# Reading the interface between a minibinder and a bacterial hydrolase

The surface this binder covers is a patchwork of strands, loops and parts of helices, together with the start of the target chain. It belongs to ADP-ribosyl-(dinitrogen reductase) hydrolase from Enterobacterales, and our sequence may represent one domain of that protein.

Target sequence: MTIVISKEIEEKLRTKHQVTNKEVYECLANCKGNLLIDNREQHRTNPPTNWIIAETNRRRELKVCFMIIDGDIHIKSAFEPNEKEQKIYAQHGKKTT

Starting minibinder, 93 residues: EEEEVEEELDEVIQKFWRMLVRYQEAERERIKSGKDGFYAGPAYGPFYLKIVVLSVQLREAAAAGDRAEYLRLLRQARRLMREFEEYLRRSRR

Computed backbone of the complex, before any changes:
Amino acid sequence: MTIVISKEIEEKLRTKHQVTNKEVYECLANCKGNLLIDNREQHRTNPPTNWIIAETNRRRELKVCFMIIDGDIHIKSAFEPNEKEQKIYAQHGKKTT
Amino acid sequence: EEEEVEEELDEVIQKFWRMLVRYQEAERERIKSGKDGFYAGPAYGPFYLKIVVLSVQLREAAAAGDRAEYLRLLRQARRLMREFEEYLRRSRR
């Protein structure tokens, strides 16, 4: 059981979003809210895509998107969330505010 | 000692995997019912994420020969497993 970040995903995160694998691991470990499942009709996947918003150890806030396949966490994306995404996570992902 | 914690961690990880599989099966039925939007996953999800990260970190510390870090991470894993057991007790009442 592990965290899978493909070479293609790692390169995309580094070049497009300036996000490192270390920052992704930190966000997963620092997660304080629920995992949100994206079930919007045009975005549905099988298995479902999960996402969180969490901070790195240096307080950088990231949205991390992943699938859980056979107990392994497959990273699909990670980037700084916009205000709309922050609002959605606050509304649906945090236990209580 | 160390082997007991590692074996216990593997058992907890398999338990999470089975819980997630059952949850995803139920969600597929819910998806078929047509509810659109975002859903909160099960409340144990953050525990699963933390345990998987710790598993990766333990393997990396072992590969690096970093004994002190490895033992530190084992203590973290044991604390997290105790927190998860407390969560399960509260969920039952």
């Amino acid at each position: 059981m592990t965290i899978v970040i493909s070479k293609e995903i790692e390169e995309k995160l580094r070049t497009k979003h300036q996000v490192t694998n270390k920052e992704v691991y930190e966000c997963l470990a620092n997660c304080k809210g629920n995992l949100l499942i994206d079930n919007r009709e045009q975005h549905r996947t099988n298995p479902p895509t999960n996402w969180i918003i969490a901070e790195t150890n240096r307080r950088r806030e990231l949205k991390v998107c992943f699938m859980i396949i056979d107990g392994d966490i497959h990273i699909k994306s990670a980037f700084e969330p916009n205000e709309k995404e922050q609002k959605i996570y606050a509304q649906h992902g945090k236990k209580t505010t | 000692e160390e082997e007991e914690v590692e074996e216990e961690l593997d058992e907890v990880i398999q338990k999470f995997w089975r819980m997630l599989v059952r949850y995803q099966e139920a969600e597929r039925e819910r998806i078929k019912s047509g509810k659109d939007g975002f859903y909160a996953g099960p409340a144990y999800g953050p525990f699963y994420l933390k345990i998987v990260v710790l598993s990766v970190q333990l393997r990396e510390a072992a590969a690096a020969g970093d004994r002190a870090e490895y033992l530190r991470l084992l203590r973290q894993a044991r604390r997290l497993m105790r927190e998860f057991e407390e969560y399960l007790r509260r969920s039952r009442r």

Every structure and outcome here is computed, with no assay behind it. All edits are to the binder, and each design is made from the running best, initially the starting sequence.

## Design 1

Would changing aspartate 36 to glutamate, tyrosine 39 to lysine and leucine 49 to glutamate be expected to raise or lower binding? Lower it sharply, most likely, so the starting design stays.

Leu49 in the binder's second helix sits among the target's Leu28, Cys31, Leu35, Ile52, Phe66 and Ile73. Burying a charge in this oily pocket is probably costly, though the variant has no reliable pose to separate the three edits.

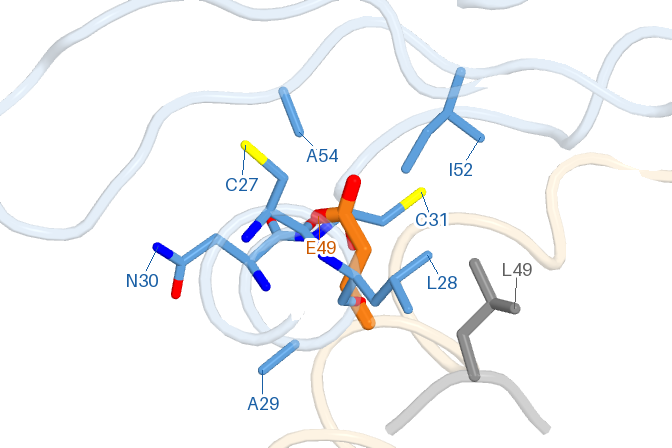
Leucine 49 to glutamate, laid onto the earlier pose, with the old side chain gray, the new one orange and target residues including Leu28, Cys31 and Ile52 blue. In every panel, a dashed line is a polar contact in that particular model; the discussion ignores those that don't recur across predictions.

## Design 2

Could phenylalanine 38 to tyrosine, glycine 45 to alanine and leucine 49 to phenylalanine cost the binder some grip? No, the predicted grip tightens, and all three carry forward.

Tyr38, on the binder's strand, stays against the target's Asp38, Arg40, Trp51 and Ile88 and adds a hydrogen bond to Arg40. Ala45 rests on target Leu35, which glycine only grazed, while Phe49 meets the same pocket residues with a larger side chain. Any of these may contribute.

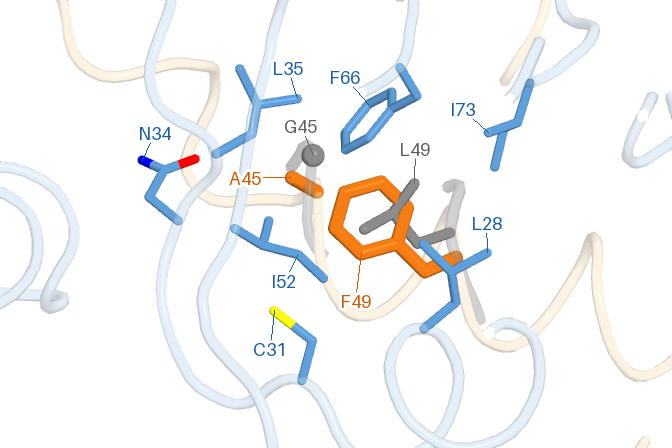
Leucine 49 to phenylalanine and glycine 45 to alanine, with target Leu28, Leu35 and Phe66.

## Design 3

Would a variant with glutamine 24 to phenylalanine, glycine 37 to serine and phenylalanine 49 to tryptophan bind less well than the running best? Yes, far less well by prediction, and it is dropped.

No dependable pose emerges. Phenylalanine cannot reproduce Gln24's hydrogen bond to the backbone of target Ile68, and tryptophan may overfill the pocket.

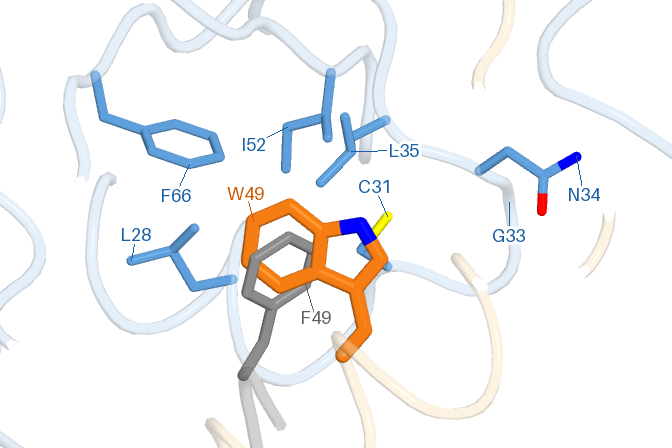
Phenylalanine 49 to tryptophan, with target Leu28, Ile52 and Phe66.

## Design 4

Do alanine 40 to valine and lysine 50 to arginine reduce affinity? No, they raise the computed affinity, giving a new running best.

Val40 reaches the target's Asn34 and His92, which alanine hardly meets. Arg50 stays on target Ala29 but lacks lysine's hydrogen bond to the backbone of Cys31. Valine's extra packing looks the likelier benefit, though it is not isolated.

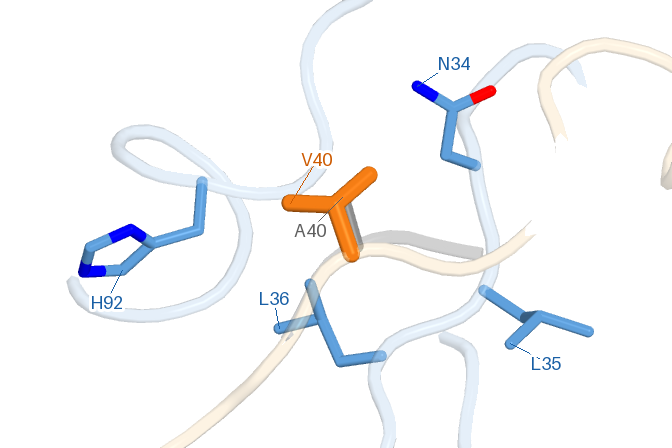
Alanine 40 to valine, with target Asn34, Leu36 and His92.

## Design 5

Should we expect phenylalanine 49 to tryptophan and arginine 50 to lysine to raise or lower binding? Lower it greatly, most likely, so neither is kept.

Lys50 touches target Ala29 just as arginine does. Trp49 trades target Ile52 for Ile68, suggesting that the double ring cannot settle where phenylalanine sits.

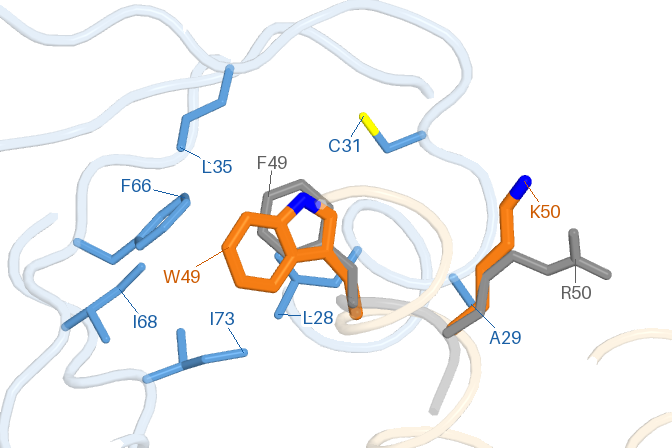
Phenylalanine 49 to tryptophan and arginine 50 to lysine, with target Ala29, Phe66 and Ile68.

## Design 6

Could phenylalanine 16 to isoleucine and glycine 41 to proline cost some grip? Yes, the modelled grip loosens greatly, and the running best stands.

Gly41 forms a backbone hydrogen bond with target Leu35. Proline, which has no amide hydrogen, lies against Leu35 and Ile37 without that bond. Ile16 also loses phenylalanine's contact with target Met1, so both edits may hurt.

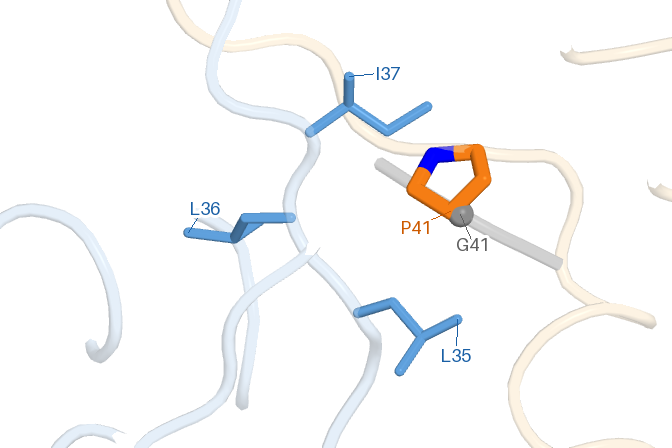
Glycine 41 to proline, with target Leu35, Leu36 and Ile37.

## Design 7

Would the variant with leucine 20 to alanine, isoleucine 31 to valine and phenylalanine 49 to leucine bind less well? Yes, predicted binding is far weaker, and none is kept.

All three side chains shrink. Ala20 no longer reaches target Ile68, and Leu49 loses target Ile52. Val31 keeps the target's Asn39 and Pro48 and adds Arg44, so thinner packing at the other two positions is the more plausible cause.

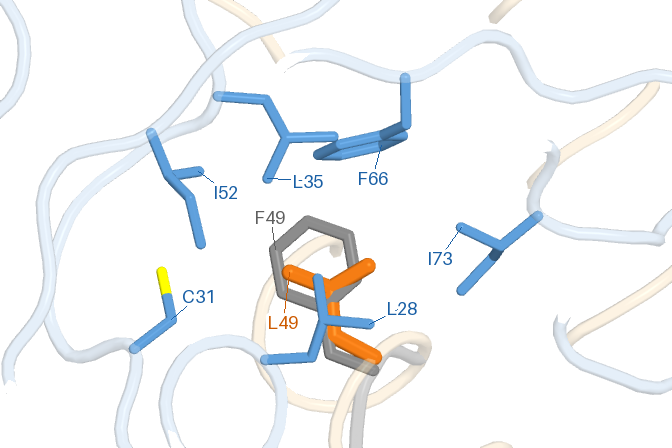
Phenylalanine 49 to leucine, with target Leu28, Ile52 and Phe66.

## Design 8

Do glutamate 27 to tryptophan, aspartate 36 to lysine and proline 46 to methionine reduce affinity? Yes, computed affinity falls steeply, and the design is set aside.

Locally the edits look reasonable: Trp27 keeps the target's Ile37 and Pro48, Met46 reaches its Lys32, and Lys36 forms a salt bridge with its Glu41 in place of a hydrogen bond to that residue's backbone. The binder's Phe16, Leu20 and Ile31 lose contacts, hinting that the first helix shifts.

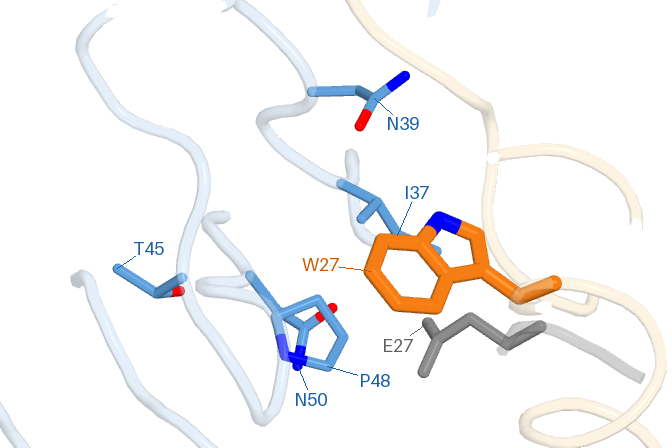
Glutamate 27 to tryptophan, with target Ile37 and Pro48.

## Design 9

Would tyrosine 48 to methionine and valine 52 to threonine be expected to raise or lower binding? Lower it, most likely, so the running best stays.

Tyr48 lies against the target's Met1, Ile68 and Ile73 and hydrogen bonds to the backbone of its Gly71. Methionine, lacking both ring and hydroxyl, keeps only Met1. That is probably the larger loss, although Thr52 also lets go of target Ile73.

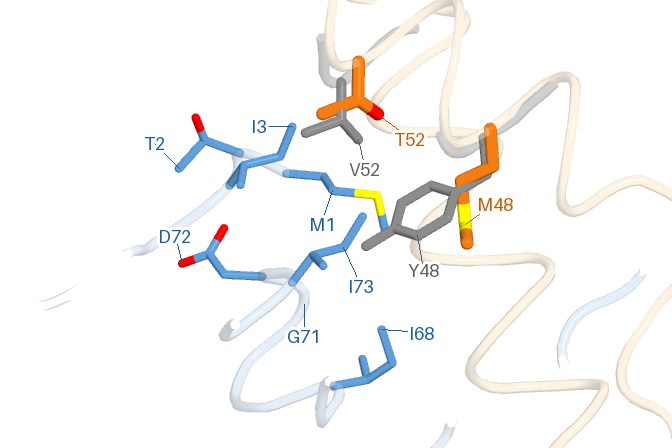
Tyrosine 48 to methionine and valine 52 to threonine, with target Met1, Gly71 and Ile73.

## Design 10

Could glycine 37 to aspartate and valine 52 to threonine cost some grip? No, the predicted grip tightens, and both join the running best.

Asp37 preserves the backbone hydrogen bonds to the target's Asn39 and Arg40 and now leans on Arg40, whose positive charge may suit it. Thr52, similar to valine in shape, here keeps the target's Met1, Thr2, Ile3 and Ile73. The contacts point toward aspartate without proving it responsible.

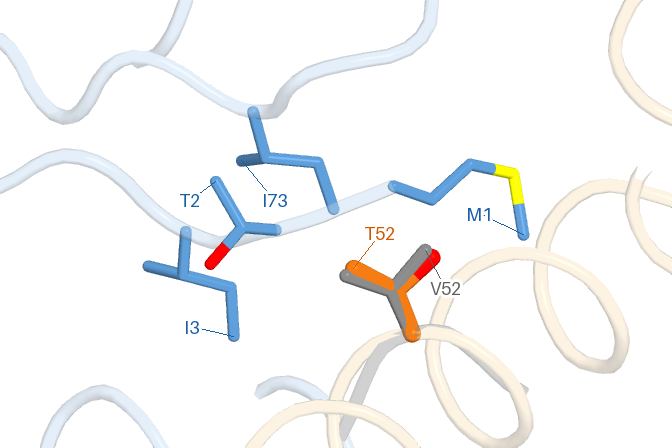
Valine 52 to threonine, with target Met1, Thr2, Ile3 and Ile73.

## Design 11

Would a variant with tryptophan 17 to tyrosine, aspartate 36 to glycine and glycine 41 to alanine bind less well? Yes, much less well as modelled, and it is dropped.

Tyr17 moves from the target's Met1 to its Asp70 and Gly71, while Gly36 and Ala41 keep their backbone hydrogen bonds. The binder's Phe16, Gln24 and Glu27 lose contacts, but which edit causes this is unclear.

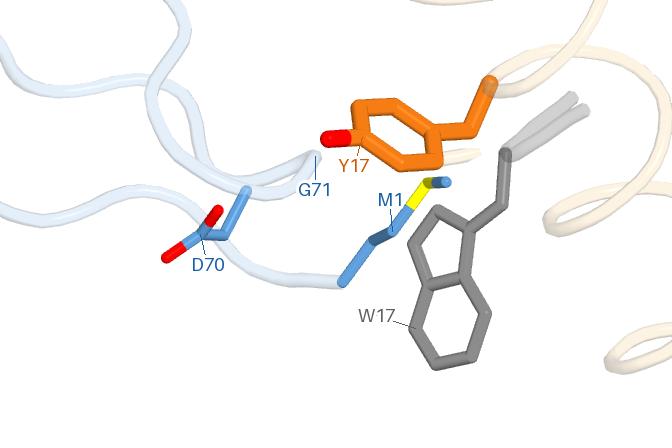
Tryptophan 17 to tyrosine, with target Met1, Asp70 and Gly71.

## Design 12

Do tyrosine 23 to leucine and phenylalanine 49 to valine reduce affinity? Yes, predicted affinity drops sharply, and neither carries forward.

Tyr23 has only a glancing contact to lose. Val49, however, falls short of the target's Cys31 and Ile52, which suggests an underfilled pocket.

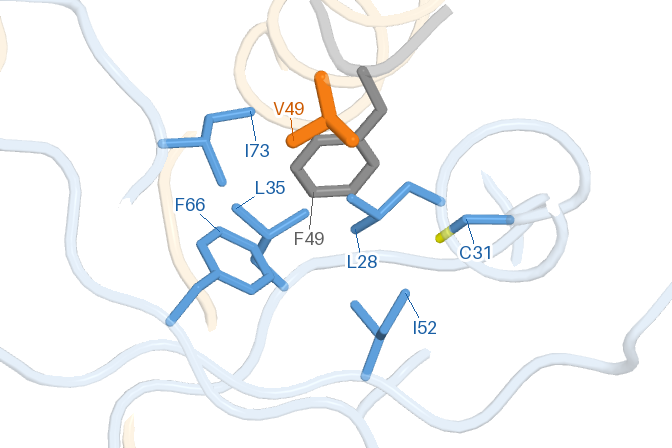
Phenylalanine 49 to valine, with target Cys31, Ile52 and Phe66.

## Design 13

Should glycine 34 to arginine, tyrosine 38 to proline and serine 55 to threonine raise or lower binding? The prediction is a large fall, so the running best stands.

Arg34 finds no lasting partner, and Thr55, like serine, only brushes target Met1. Pro38 gives up all of tyrosine's contacts, including the target's Arg40 and Trp51, and may distort the binder's strand, making it the chief suspect.

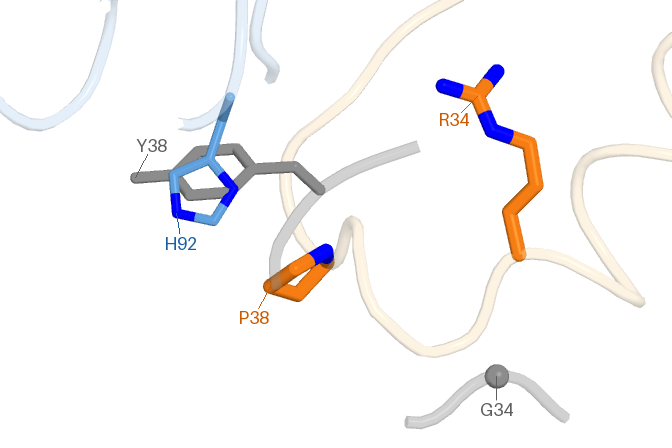
Tyrosine 38 to proline and glycine 34 to arginine, with the old binder laid onto the new pose and target His92 drawn.

## Design 14

Could tryptophan 17 to tyrosine and proline 46 to leucine cost some grip? No, the computed grip stays about as before, and the running best is retained.

Tyr17 keeps target Met1, hydrogen bonds to its backbone and reaches Asp70 and Gly71. Leu46 settles against the target's Cys31 and Lys32. Extra contacts, then, need not improve a design.

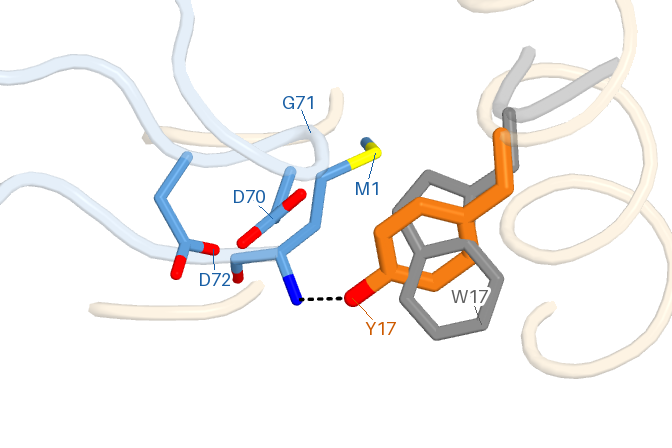
Tryptophan 17 to tyrosine, with target Met1, Asp70, Gly71 and Asp72.

## Design 15

Would the variant with tryptophan 17 to tyrosine and isoleucine 51 to leucine bind less well? Yes, far less well by prediction, and it is set aside.

Both positions lose target Met1, as does the binder's Phe16, and Tyr17 lies against the target's Asp70 and Gly71 instead. Since design 14 tolerates Tyr17, suspicion falls on leucine's different branching.

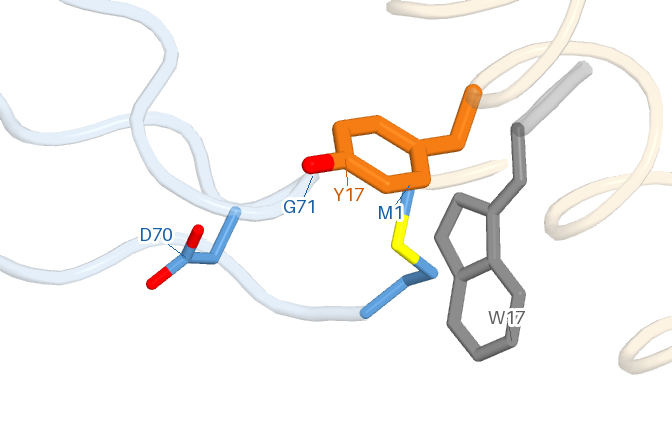
Tryptophan 17 to tyrosine, beside target Met1, Asp70 and Gly71.

## Design 16

Do proline 46 to leucine and tyrosine 48 to methionine reduce affinity? Yes, modelled affinity falls a long way, and neither is kept.

Leu46 makes the same contacts as in design 14. Met48 again forfeits the target's Ile68, Ile73 and the hydrogen bond to Gly71, strengthening the case for tyrosine.

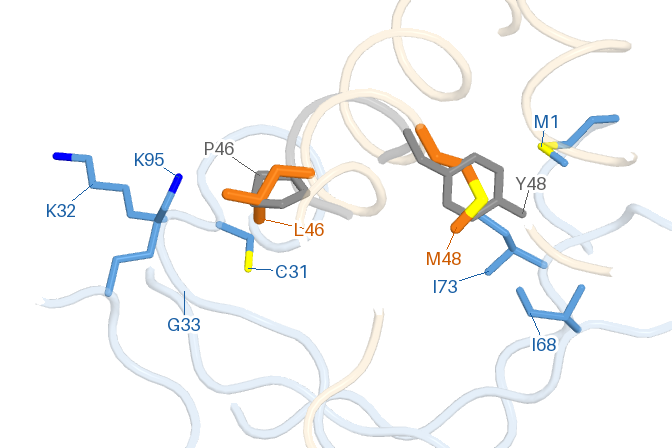
Tyrosine 48 to methionine and proline 46 to leucine, with target Met1, Lys32, Ile68 and Ile73.

## Design 17

Would isoleucine 51 to leucine and leucine 88 to valine be expected to raise or lower binding? Lower it greatly, most likely, leaving the running best in place.

Leu51 again loses target Met1. Position 88, in the binder's third helix, has no stable target contact before or after, so any effect there is presumably indirect, perhaps through the fold.

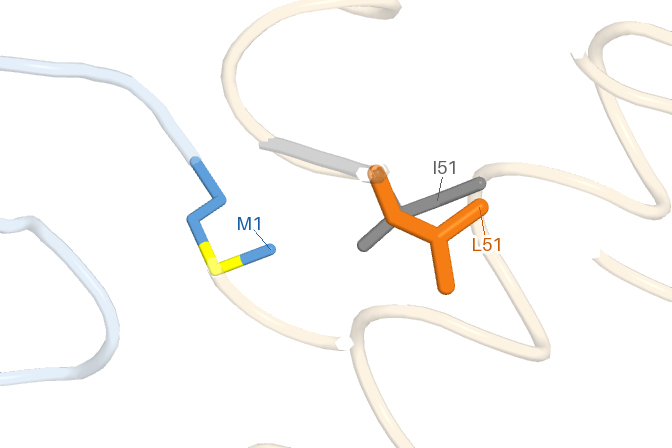
Isoleucine 51 to leucine, with target Met1.

## Design 18

Could phenylalanine 16 to leucine, tyrosine 23 to methionine and tyrosine 48 to proline cost some grip? Yes, the predicted grip loosens drastically, and the edits are dropped.

There is no trustworthy pose to inspect. Proline removes Tyr48's ring and hydroxyl and may disrupt the second helix, though the other edits could add to the damage.

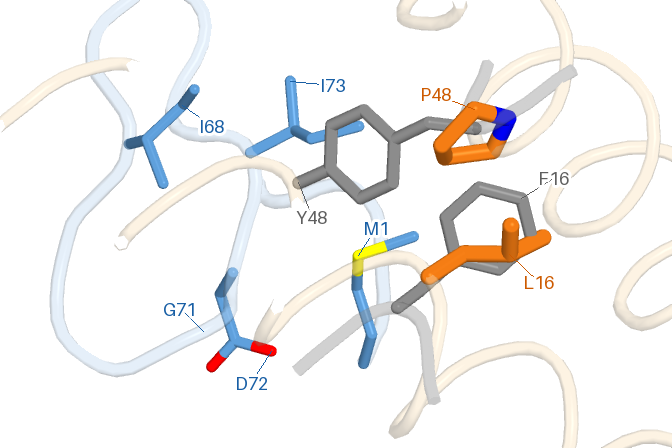
Tyrosine 48 to proline and phenylalanine 16 to leucine, with target Met1, Ile68 and Gly71.

## What this target wants from a binder

Design 10 is the overall best, with a confidently modelled interface and far better predicted binding than the start. It carries the edits from designs 2, 4 and 10.

Final sequence: EEEEVEEELDEVIQKFWRMLVRYQEAERERIKSGKDDYYVGPAYAPFYFRITVLSVQLREAAAAGDRAEYLRLLRQARRLMREFEEYLRRSRR

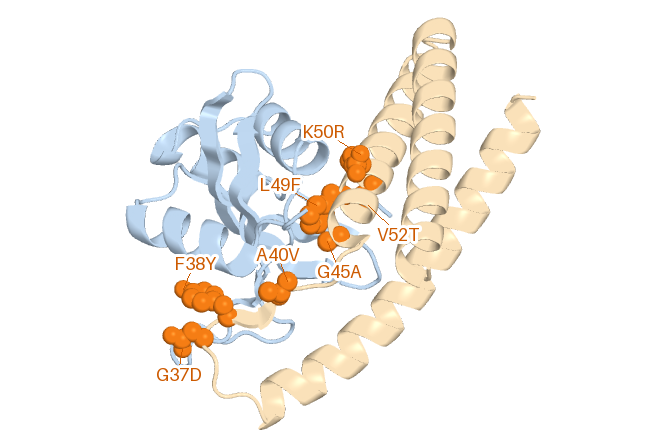
The whole final complex, with the target pale blue, the binder pale orange and side chains that differ from the start as orange spheres.

Because the edits come in groups, preferences at single positions remain inferences. On the binder's second helix, the predictions favor phenylalanine at 49 to fill the hydrophobic pocket and tyrosine at 48 to combine packing with a hydrogen bond. Ile51, along with Phe16 from the first helix, helps enclose target Met1.

Along the binder's strand and flanking loops, they favor backbone pairing with the target's Leu35, Ile37, Asn39 and Arg40, supported by aspartate at 37, tyrosine at 38, valine at 40 and glycine at 41. Nearby, alanine at 45 adds packing on target Leu35.

The predictions argue against a charged, smaller or bulkier residue at 49, methionine at 48, leucine at 51, and proline at 38, 41 or 48. They also disfavor new contacts that come at the expense of the first helix's existing ones.